The target is an NADPH-dependent FMN reductase-like domain-containing protein, and the sequence shown may be only one domain of it. Every pose, contact and change in binding described here is a model's prediction and should not be taken as an experimental result.

Target: MVSKNQWIQLMHLRRYVMAETPLKVMGLSGSIGRASKNGMLVDLALSKAESKGADVIFWDLQEKPLPLVGEEGCWSNPIVKEFQELAASCDAFLVSSPEYHGTMSGVMKNTFDWVYENHVGGKVFGLMSTLGGMSNSNTLNHMRIMLRWLHANPVSQQLALGHVKEAFAEDGSLVDETMDQRLENLVDSVLKTAEMYRSS

The binder is an antibody Fv made of a heavy-chain variable domain (VH) and a light-chain variable domain (VL), each numbered sequentially along its own chain. Its site on the target combines three segments: the N-terminal stretch from Met1 to about Pro22, the stretch from Asp43 to Asp55, and a smaller patch around Asp171 to Ser173 with Gln181 and Glu184. The surface is mixed. Trp7, Leu10, Met11, Met18 and Leu44 offer nonpolar contacts, Lys48, Arg14 and Arg15 are basic, and Glu50 and Asp55 are acidic.

Starting design, VH then VL: VH: EVKLVESGGGLGQPGGSLRLSCATSGFPFFDFNFNWARQPPGKALEWLGFILNKKNGETTEYSASVKGRFTISRDNSQGILYLQMNTLRAEDSATYYCARNKGFLLAYWGQGTSVTVSS VL: DVLMTQTPLSLPVSLGDQASISCRFSQSIEDDEGNNFVEWYLQKSGQSPKLLIYKASNRFSGVPDRFSGSGSGTDFTLKISRVEAEDLGVYYCFQTFDPTFTFGGGTKLEIK

Modelled complex:
């Protein structure tokens, strides 16, 4: 039986996330494979956002690859234009990069090489990283530098998921309940902040 | 791709029991709330109940028409939603649907499974 | 319990007509911040229901702008500005203000 207090809390979230229109949230992975551990983390973050009522989009690099800047024809590539327009239509972003050599992946950097202030400026970001070993915040710090140049607004909450090969249970949840709660808090902060910005 | 598929329908006896299943795929099941609804032949949709996600304690709520006879449960490891129907009545004859929430919106529906309770 | 009345039960139309469907509640379902948790669903023959409108007036993703919802408190309306063949079926209002959710009785939109 749903308690009165639980229903009141759920009603507050419904009012918030579903104010005028659902918040639109794009997931971006710094690995090409959506089924990679990094892609799984982005999908889990998007799932939490959708369970709270947001519209979610995962940009799947296997289906819609982005060229390297400088490749032949890159400036007229219709997939790049589609990516830019979709990003411009979103209110918020949930982004994860594997850490390679102390920083974000080349895939993550190339993805953000294609967007500009008019696509992502002023928009809210939630940042994550995946690591094979012990977690740290190097990749997250470098992504914050990149986003500052784009005039974007990452929330203070973040998640560095270490020992990533063992991090997921069979049901797709995070094995570590503390990490799952951190992910939940990150998503909540992104949705709250994005709604505050669009309603001001 | 979000998929929901109901099964376990068929013929039931008055006073008997049936258990319906809703097999899901394409999303992390444990994060979502679910609903059951039904539609008797040629009649209106009827909401039966919901079950909240794992974080919210998997708490259930039921319509007055089925409260005390029907039980909604979920298996988060298998990604399966259940409807246990006890003390069946002829008026329980209907097509039964499961639906996954987006927030509390019934955004994704299965195709339905038919239940007939003999007269 | 809040009683819920949907009218009409049957709405015959010609293609291109406007259509208007009403959902009325015995008491207000507006919350203290002015939100009306009323939704509209369309069920086409042989199909599962599809969400059209939420919070009384907001179109769900992919829903054409010929669909509009309005109302507050006790009286709610779904309008279709120019009925197309794909709009035929049964329309339901649905409340999620109270945790014991309820559907309206349905309105069959059909060709006269």

In the starting model, VH covers the 43–55 segment. VH Asp31 pairs with target Lys48, VH Arg100 with Glu50 and VH Lys102 with Asp55, while VH Phe32 lies against Ser47, Glu50 and Ser51. VL faces the N-terminal segment, where its acidic residues Asp31, Asp32 and Glu33 all pair with target Arg15. This design is the first template.

## VL Phe37 to Arg

VL position 37 lies in CDR-L1. With the substitution Phe37 to Arg, predicted affinity is essentially unchanged, and the template stays as it is. Phe37 rests against target Met11 and Arg14; Arg37 keeps the contact with Arg14 but brings a like charge close to it. Elsewhere, VH Phe50 and VH Glu61 lose contacts with Val2, and VL Thr96 loses a hydrogen bond to Arg14. These losses would suggest a penalty, so the contacts do not explain the neutral result.

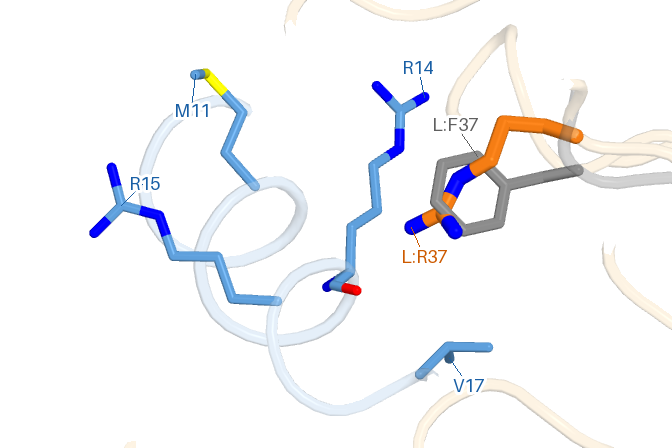
VL Phe37 to Arg, with the old side chain in gray, the new one in orange and target residues Met11, Arg14, Arg15 and Val17 in blue. In every panel, a dashed line is a polar contact in that particular model; the text counts only contacts that most of the models share.

## VH Asn56 to Asp

This mutant changes CDR-H2, replacing Asn56 with Asp. It ranks better than the template in the prediction and becomes the new template. Asn56 makes a hydrogen bond to target Gln6 through its backbone, whereas Asp56 has no steady contact of its own. Nearby, VH Phe104 gains Val17 and VL Pro99 gains Val2, while VH Phe50 and VH Thr59 let go of Val2. The local contacts do not account for the gain; one possible reason is that a negative charge suits a surface carrying Arg14 and Arg15, even without a direct pairing.

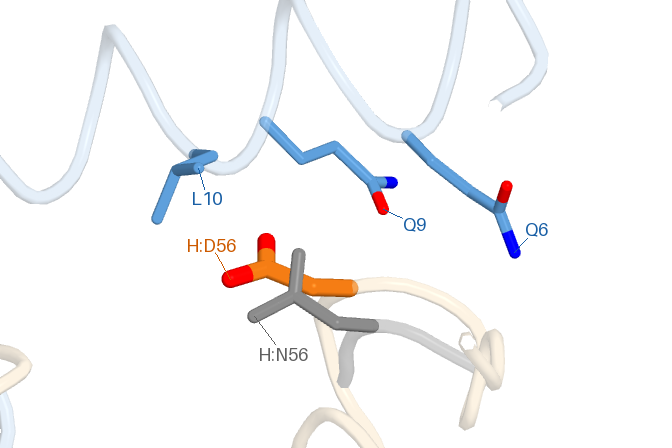
VH Asn56 to Asp, shown with target residues Gln6, Gln9 and Leu10.

## VH Phe32 to Arg

In CDR-H1, Phe32 is replaced by Arg. The mutant is predicted to bind worse, so the template is kept. Phe32 packs against target Ser47, Glu50 and Ser51. Arg32 looks well connected by comparison, with hydrogen bonds to Ser47 and a salt bridge to Glu50, but its surroundings suffer: VH Asp31 loses its salt bridge with Lys48, and VH Gly103 loses its backbone hydrogen bond with Ser51. The new charge pair probably does not repay what is lost around it.

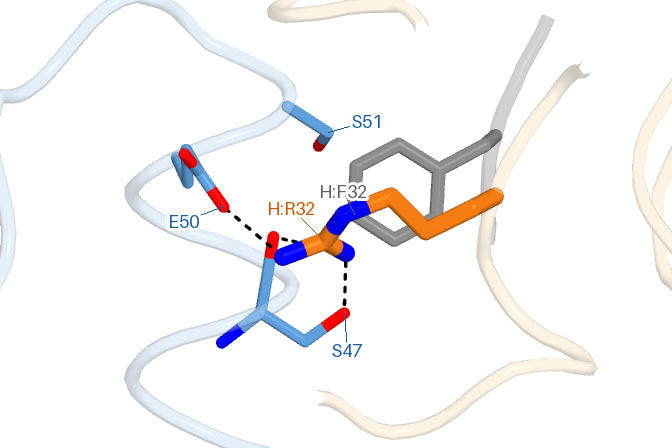
VH Phe32 to Arg, shown with target residues Ser47, Glu50 and Ser51.

## VH Arg100 to Lys

Here CDR-H3 residue Arg100 becomes Lys, which preserves the positive charge. Predicted affinity falls by a large margin, and the template stands. Both side chains form a salt bridge with target Glu50, yet the binder settles in a shifted pose. VL Phe97 loses its backbone hydrogen bond to Arg14 and VL Pro99 its contact with Val2, while VH Phe104 moves from Val17 to Trp7. Positive charge alone therefore seems insufficient at this position, although the contacts do not show why Lys falls so far short.

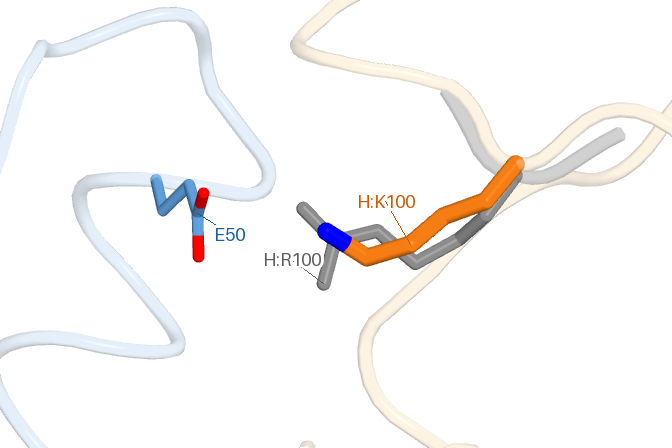
VH Arg100 to Lys, shown with target residue Glu50.

## VH Gly103 to Ser with VL Phe37 to Tyr

This mutant pairs Gly103 to Ser in CDR-H3 with Phe37 to Tyr in CDR-L1. It comes out far behind the template, which is retained. In the template, Gly103 shares a backbone-to-backbone hydrogen bond with target Ser51, and VL Phe37 packs on Arg14. The model finds no reliable placement for the mutant, so its contacts cannot be compared. Any side chain at position 103 adds bulk where Gly has none, which may disturb the close approach to Ser51, but the two substitutions were not tested apart.

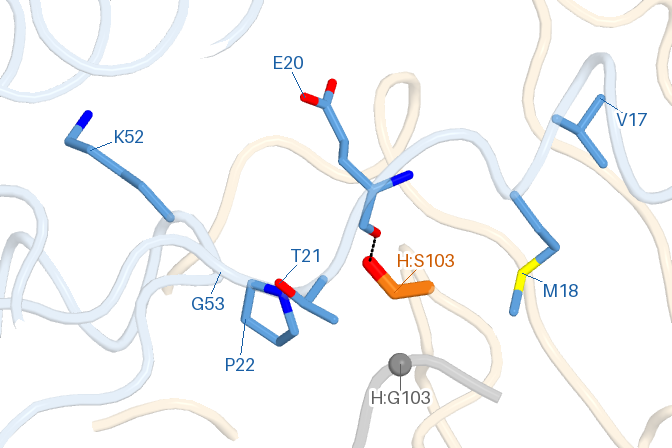
VH Gly103 to Ser, shown with target residues Val17, Met18, Glu20, Thr21, Pro22, Lys52 and Gly53.

## VH Asn33 to Tyr with VH Leu52 to Thr

Asn33 in CDR-H1 becomes Tyr, and Leu52 in CDR-H2 becomes Thr. The prediction shows no real difference in binding, and the template does not change. Asn33 has only a marginal contact with target Leu13, and Leu52 only marginal ones with Gln9 and Leu13; neither replacement holds a steady contact. VL Phe101 also loses its packing on Leu10. With so little contact at either position to begin with, there is probably little to lose.

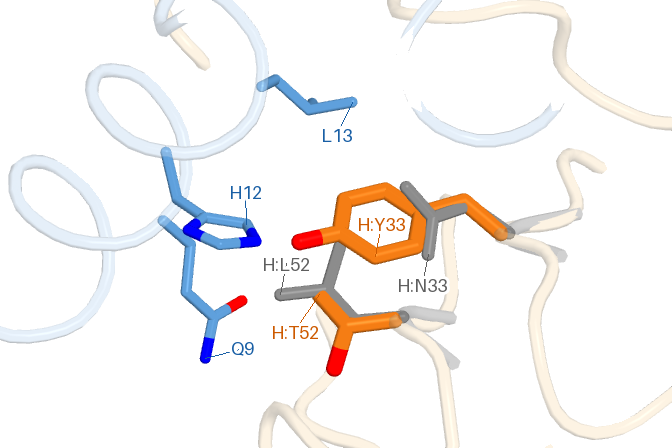
VH Asn33 to Tyr and VH Leu52 to Thr, shown with target residues Gln9, His12 and Leu13.

## VH Lys55 to Glu with VH Lys102 to Leu

Both substitutions remove a positive charge from VH, Lys55 to Glu in CDR-H2 and Lys102 to Leu in CDR-H3. The pair is predicted to weaken binding greatly, and the template is kept. Lys55 sits in a mixed setting, packing on target Glu184 but close to the like charge of Lys52. Lys102 packs on Gly53 and Asp55 and forms a salt bridge with Asp55. The mutant has no dependable modelled pose. Leu cannot form that salt bridge, a likely part of the cost, but the share due to each substitution is unknown.

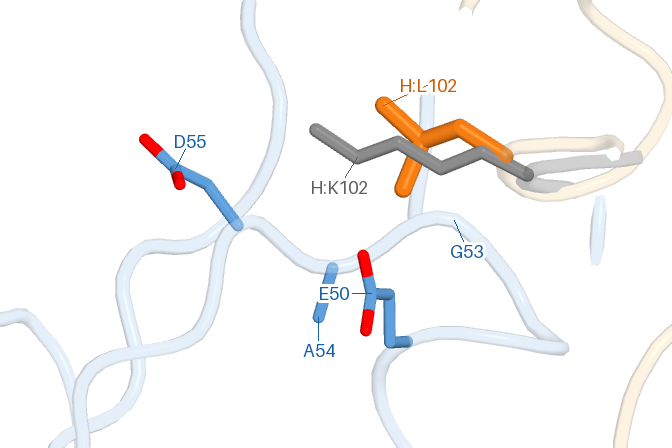
VH Lys102 to Leu, shown with target residues Glu50, Gly53, Ala54 and Asp55.

## VH Pro28 to Asn with VH Phe32 to Met

Two CDR-H1 residues change together, Pro28 to Asn and Phe32 to Met. In the prediction the mutant matches the template, which remains in place. Pro28 packs on target Leu44 and Ser47, and Asn28 keeps only Ser47. Met32 retains all three of Phe32's neighbors: Ser47, Glu50 and Ser51. The pose shifts, with VH Phe50 gaining Val2 and VH Leu52 gaining Leu10, while VH Phe104 loses Val17. Met is nonpolar like Phe, which may be why this surface accepts it.

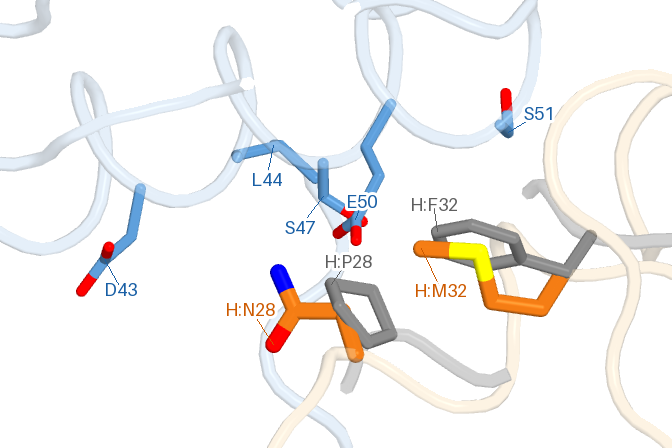
VH Phe32 to Met and VH Pro28 to Asn, shown with target residues Asp43, Leu44, Ser47, Glu50 and Ser51.

## VH Pro28 to His with VH Asn53 to Asp

This mutant combines Pro28 to His in CDR-H1 with Asn53 to Asp in CDR-H2. Predicted affinity rises strongly, and both substitutions pass into the new template. His28 keeps Pro28's packing on target Leu44 and Ser47 and adds a hydrogen bond to Asp43. Position 53 has no steady contact before or after. Elsewhere, VH Asp56 gains a hydrogen bond to His12, and the backbone of VH Thr60 gains one to Gln9. A polar aromatic side chain suits a spot that is partly nonpolar and partly acidic, but the contribution of Asp53 cannot be separated.

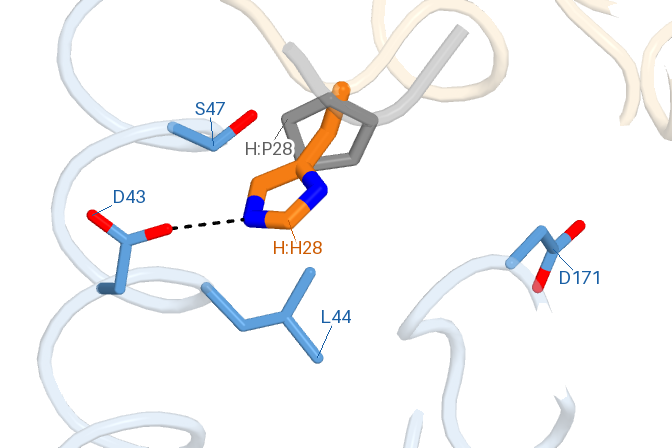
VH Pro28 to His, shown with target residues Asp43, Leu44, Ser47 and Asp171.

## VL Phe37 to Gln

CDR-L1 residue Phe37 is now replaced by Gln. The mutant ranks worse in the prediction, leaving the template unchanged. In this template Phe37 packs on target Arg14 and Val17, while Gln37 touches Met11 instead. As the pose shifts, VH Phe50 trades Gln9 and Leu13 for Val2 and Trp7, and VH Asp56 gains a salt bridge with Arg14. Losing the side-chain contact with Arg14 may matter, since the near-neutral Arg37 kept it.

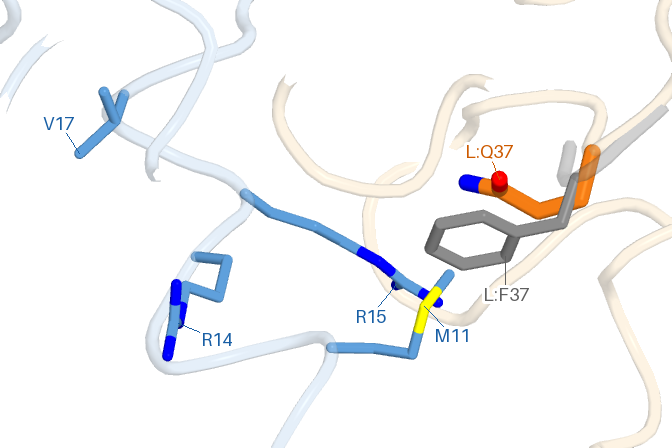
VL Phe37 to Gln, shown with target residues Met11, Arg14, Arg15 and Val17.

## VH Phe32 to Tyr with VL Phe37 to Leu

One substitution falls in each chain: Phe32 to Tyr in CDR-H1 and Phe37 to Leu in CDR-L1. Together they are predicted to weaken binding, so the template carries on. Tyr32 keeps the packing on target Glu50 and Ser51 and adds a hydrogen bond to Glu50. Leu37 gives up Arg14 and Val17 for Met11, as Gln37 does, and the pose shifts again. VH Lys55 also ends up near the like charge of Arg14. The loss at VL position 37 is a plausible cause, but a cost from Tyr32 cannot be excluded.

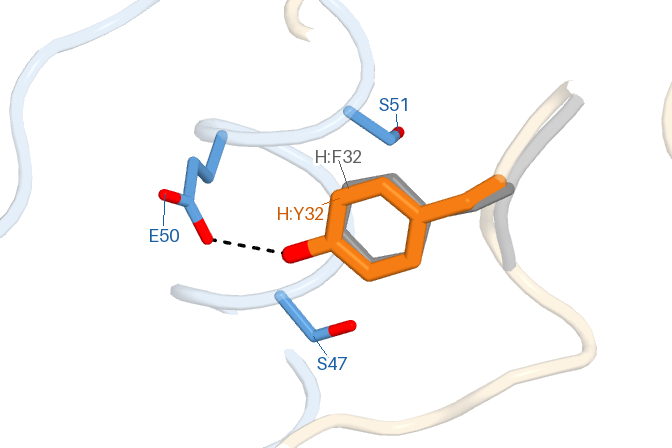
VH Phe32 to Tyr, shown with target residues Ser47, Glu50 and Ser51.

## VH Phe50 to Ile with VL Phe101 to Val

Two aromatic residues become smaller nonpolar ones, Phe50 to Ile in CDR-H2 and Phe101 to Val in CDR-L3. Predicted binding is about level with the template, which is kept. Phe50 packs on target Gln9 and Leu13, and Ile50 keeps Leu13. Phe101 packs on Leu10 and Leu13, whereas Val101 has only a faint contact with Leu10. The backbone of VH Thr60 loses its hydrogen bond to Gln9. Keeping both side chains nonpolar may be enough to hold the balance here.

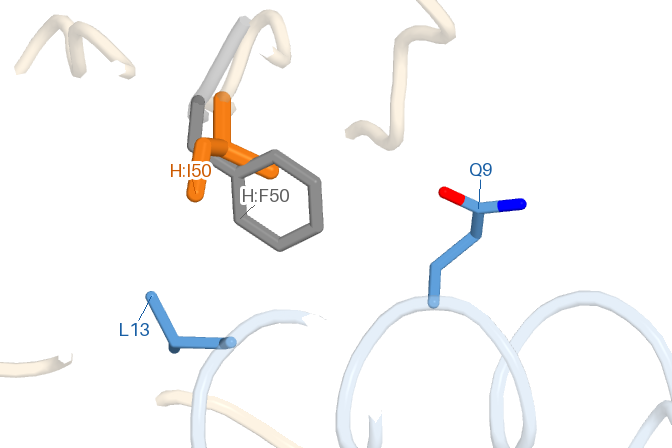
VH Phe50 to Ile, shown with target residues Gln9 and Leu13.

## VH Phe50 to Tyr with VL Asn58 to Arg

Phe50 in CDR-H2 becomes Tyr, and Asn58 in CDR-L2 becomes Arg. The mutant is predicted to bind worse, and the template holds. Tyr50 loses Phe50's packing on target Gln9 and Leu13 and finds no steady replacement. Arg58 keeps Asn58's contact with Glu20 and adds a salt bridge to it. Meanwhile, VH Asp56 loses a salt bridge with Arg15. The new charge pair on VL evidently does not offset the losses, which may lie mainly on the VH side.

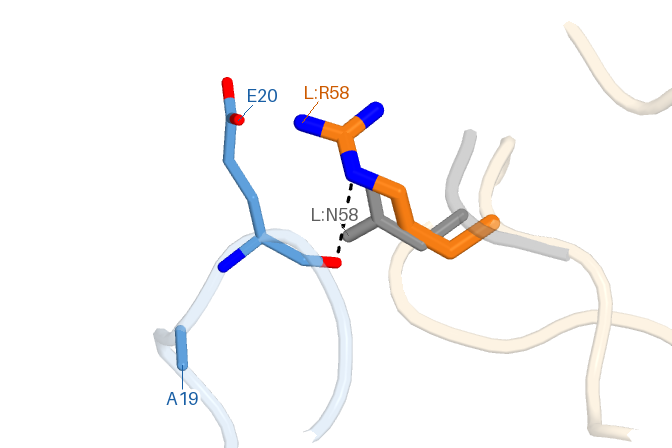
VL Asn58 to Arg, shown with target residues Ala19 and Glu20.

## VH Phe34 to Met with VL Phe101 to Gln

The last mutant joins Phe34 to Met in CDR-H1 with Phe101 to Gln in CDR-L3. It comes out ahead of the template in the prediction and takes its place. Position 34 makes no steady target contact in either form. Phe101 packs on target Leu10 and Leu13, while Gln101 only grazes Trp7. The pose shifts, and VH Phe50 moves from Gln9 and Leu13 to Val2 and Trp7. Much the same move accompanies Gln37 and Leu37, which rank worse, so the contacts leave this gain unexplained.

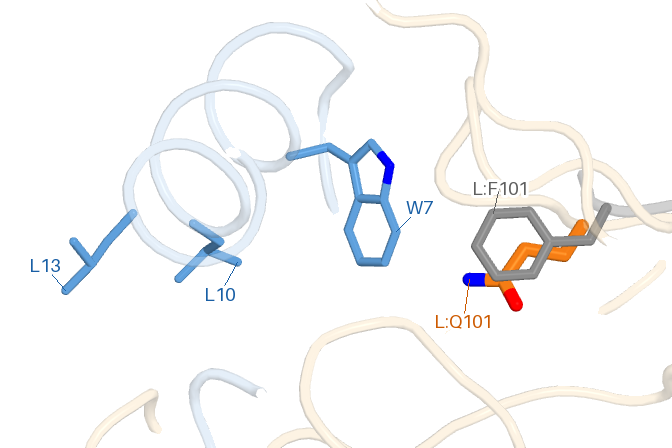
VL Phe101 to Gln, shown with target residues Trp7, Leu10 and Leu13.

## The resulting design

The best design overall is this last mutant. It carries His28, Met34, Asp53 and Asp56 in VH and Gln101 in VL, and its predicted affinity is far above that of the starting design.

Final design, VH then VL: VH: EVKLVESGGGLGQPGGSLRLSCATSGFHFFDFNMNWARQPPGKALEWLGFILDKKDGETTEYSASVKGRFTISRDNSQGILYLQMNTLRAEDSATYYCARNKGFLLAYWGQGTSVTVSS VL: DVLMTQTPLSLPVSLGDQASISCRFSQSIEDDEGNNFVEWYLQKSGQSPKLLIYKASNRFSGVPDRFSGSGSGTDFTLKISRVEAEDLGVYYCFQTFDPTQTFGGGTKLEIK

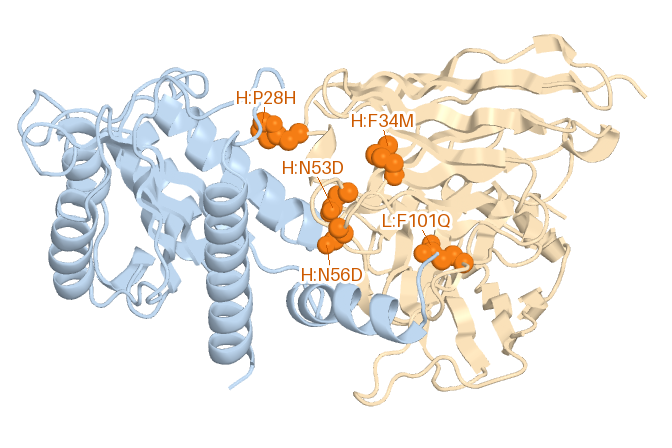
The whole final complex, with the target in pale blue, the binder in pale orange and the side chains that differ from the start as orange spheres.

## What this target wants from a binder

The predictions favor a VH that matches the charges of the 43–55 segment. Arg is strongly preferred over Lys at VH position 100, opposite target Glu50. Lys102 pairs with Asp55 and Asp31 with Lys48; removing Lys102 together with Lys55 is very costly, though the blame is shared. Gly103 is best left alone, since its backbone bonds to Ser51 and the one mutant that changes it fares far worse, again alongside a second substitution.

VH position 32 calls for a nonpolar side chain: Phe serves well, Met is tolerated in a pair, and Arg is worse despite its salt bridge. VH position 28 favors His, which can reach Asp43 while packing on Leu44, although its gain came together with Asp53. Asp at VH position 56 is favored on its own, perhaps because of the basic residues nearby. VH position 50 appears to prefer nonpolar Phe or Ile to Tyr, while VH positions 33 and 52 seem permissive.

On VL, Phe37 remains the safest choice. Arg is neutral there, Gln is worse, and Leu and Tyr appear only in pairs that lose. VL position 101 does not need an aromatic residue: Val is tolerated and Gln belongs to a favorable pair. The acidic residues of CDR-L1 suit Arg15. Above all, a new hydrogen bond or salt bridge is no guarantee of a better prediction if the contacts around it give way.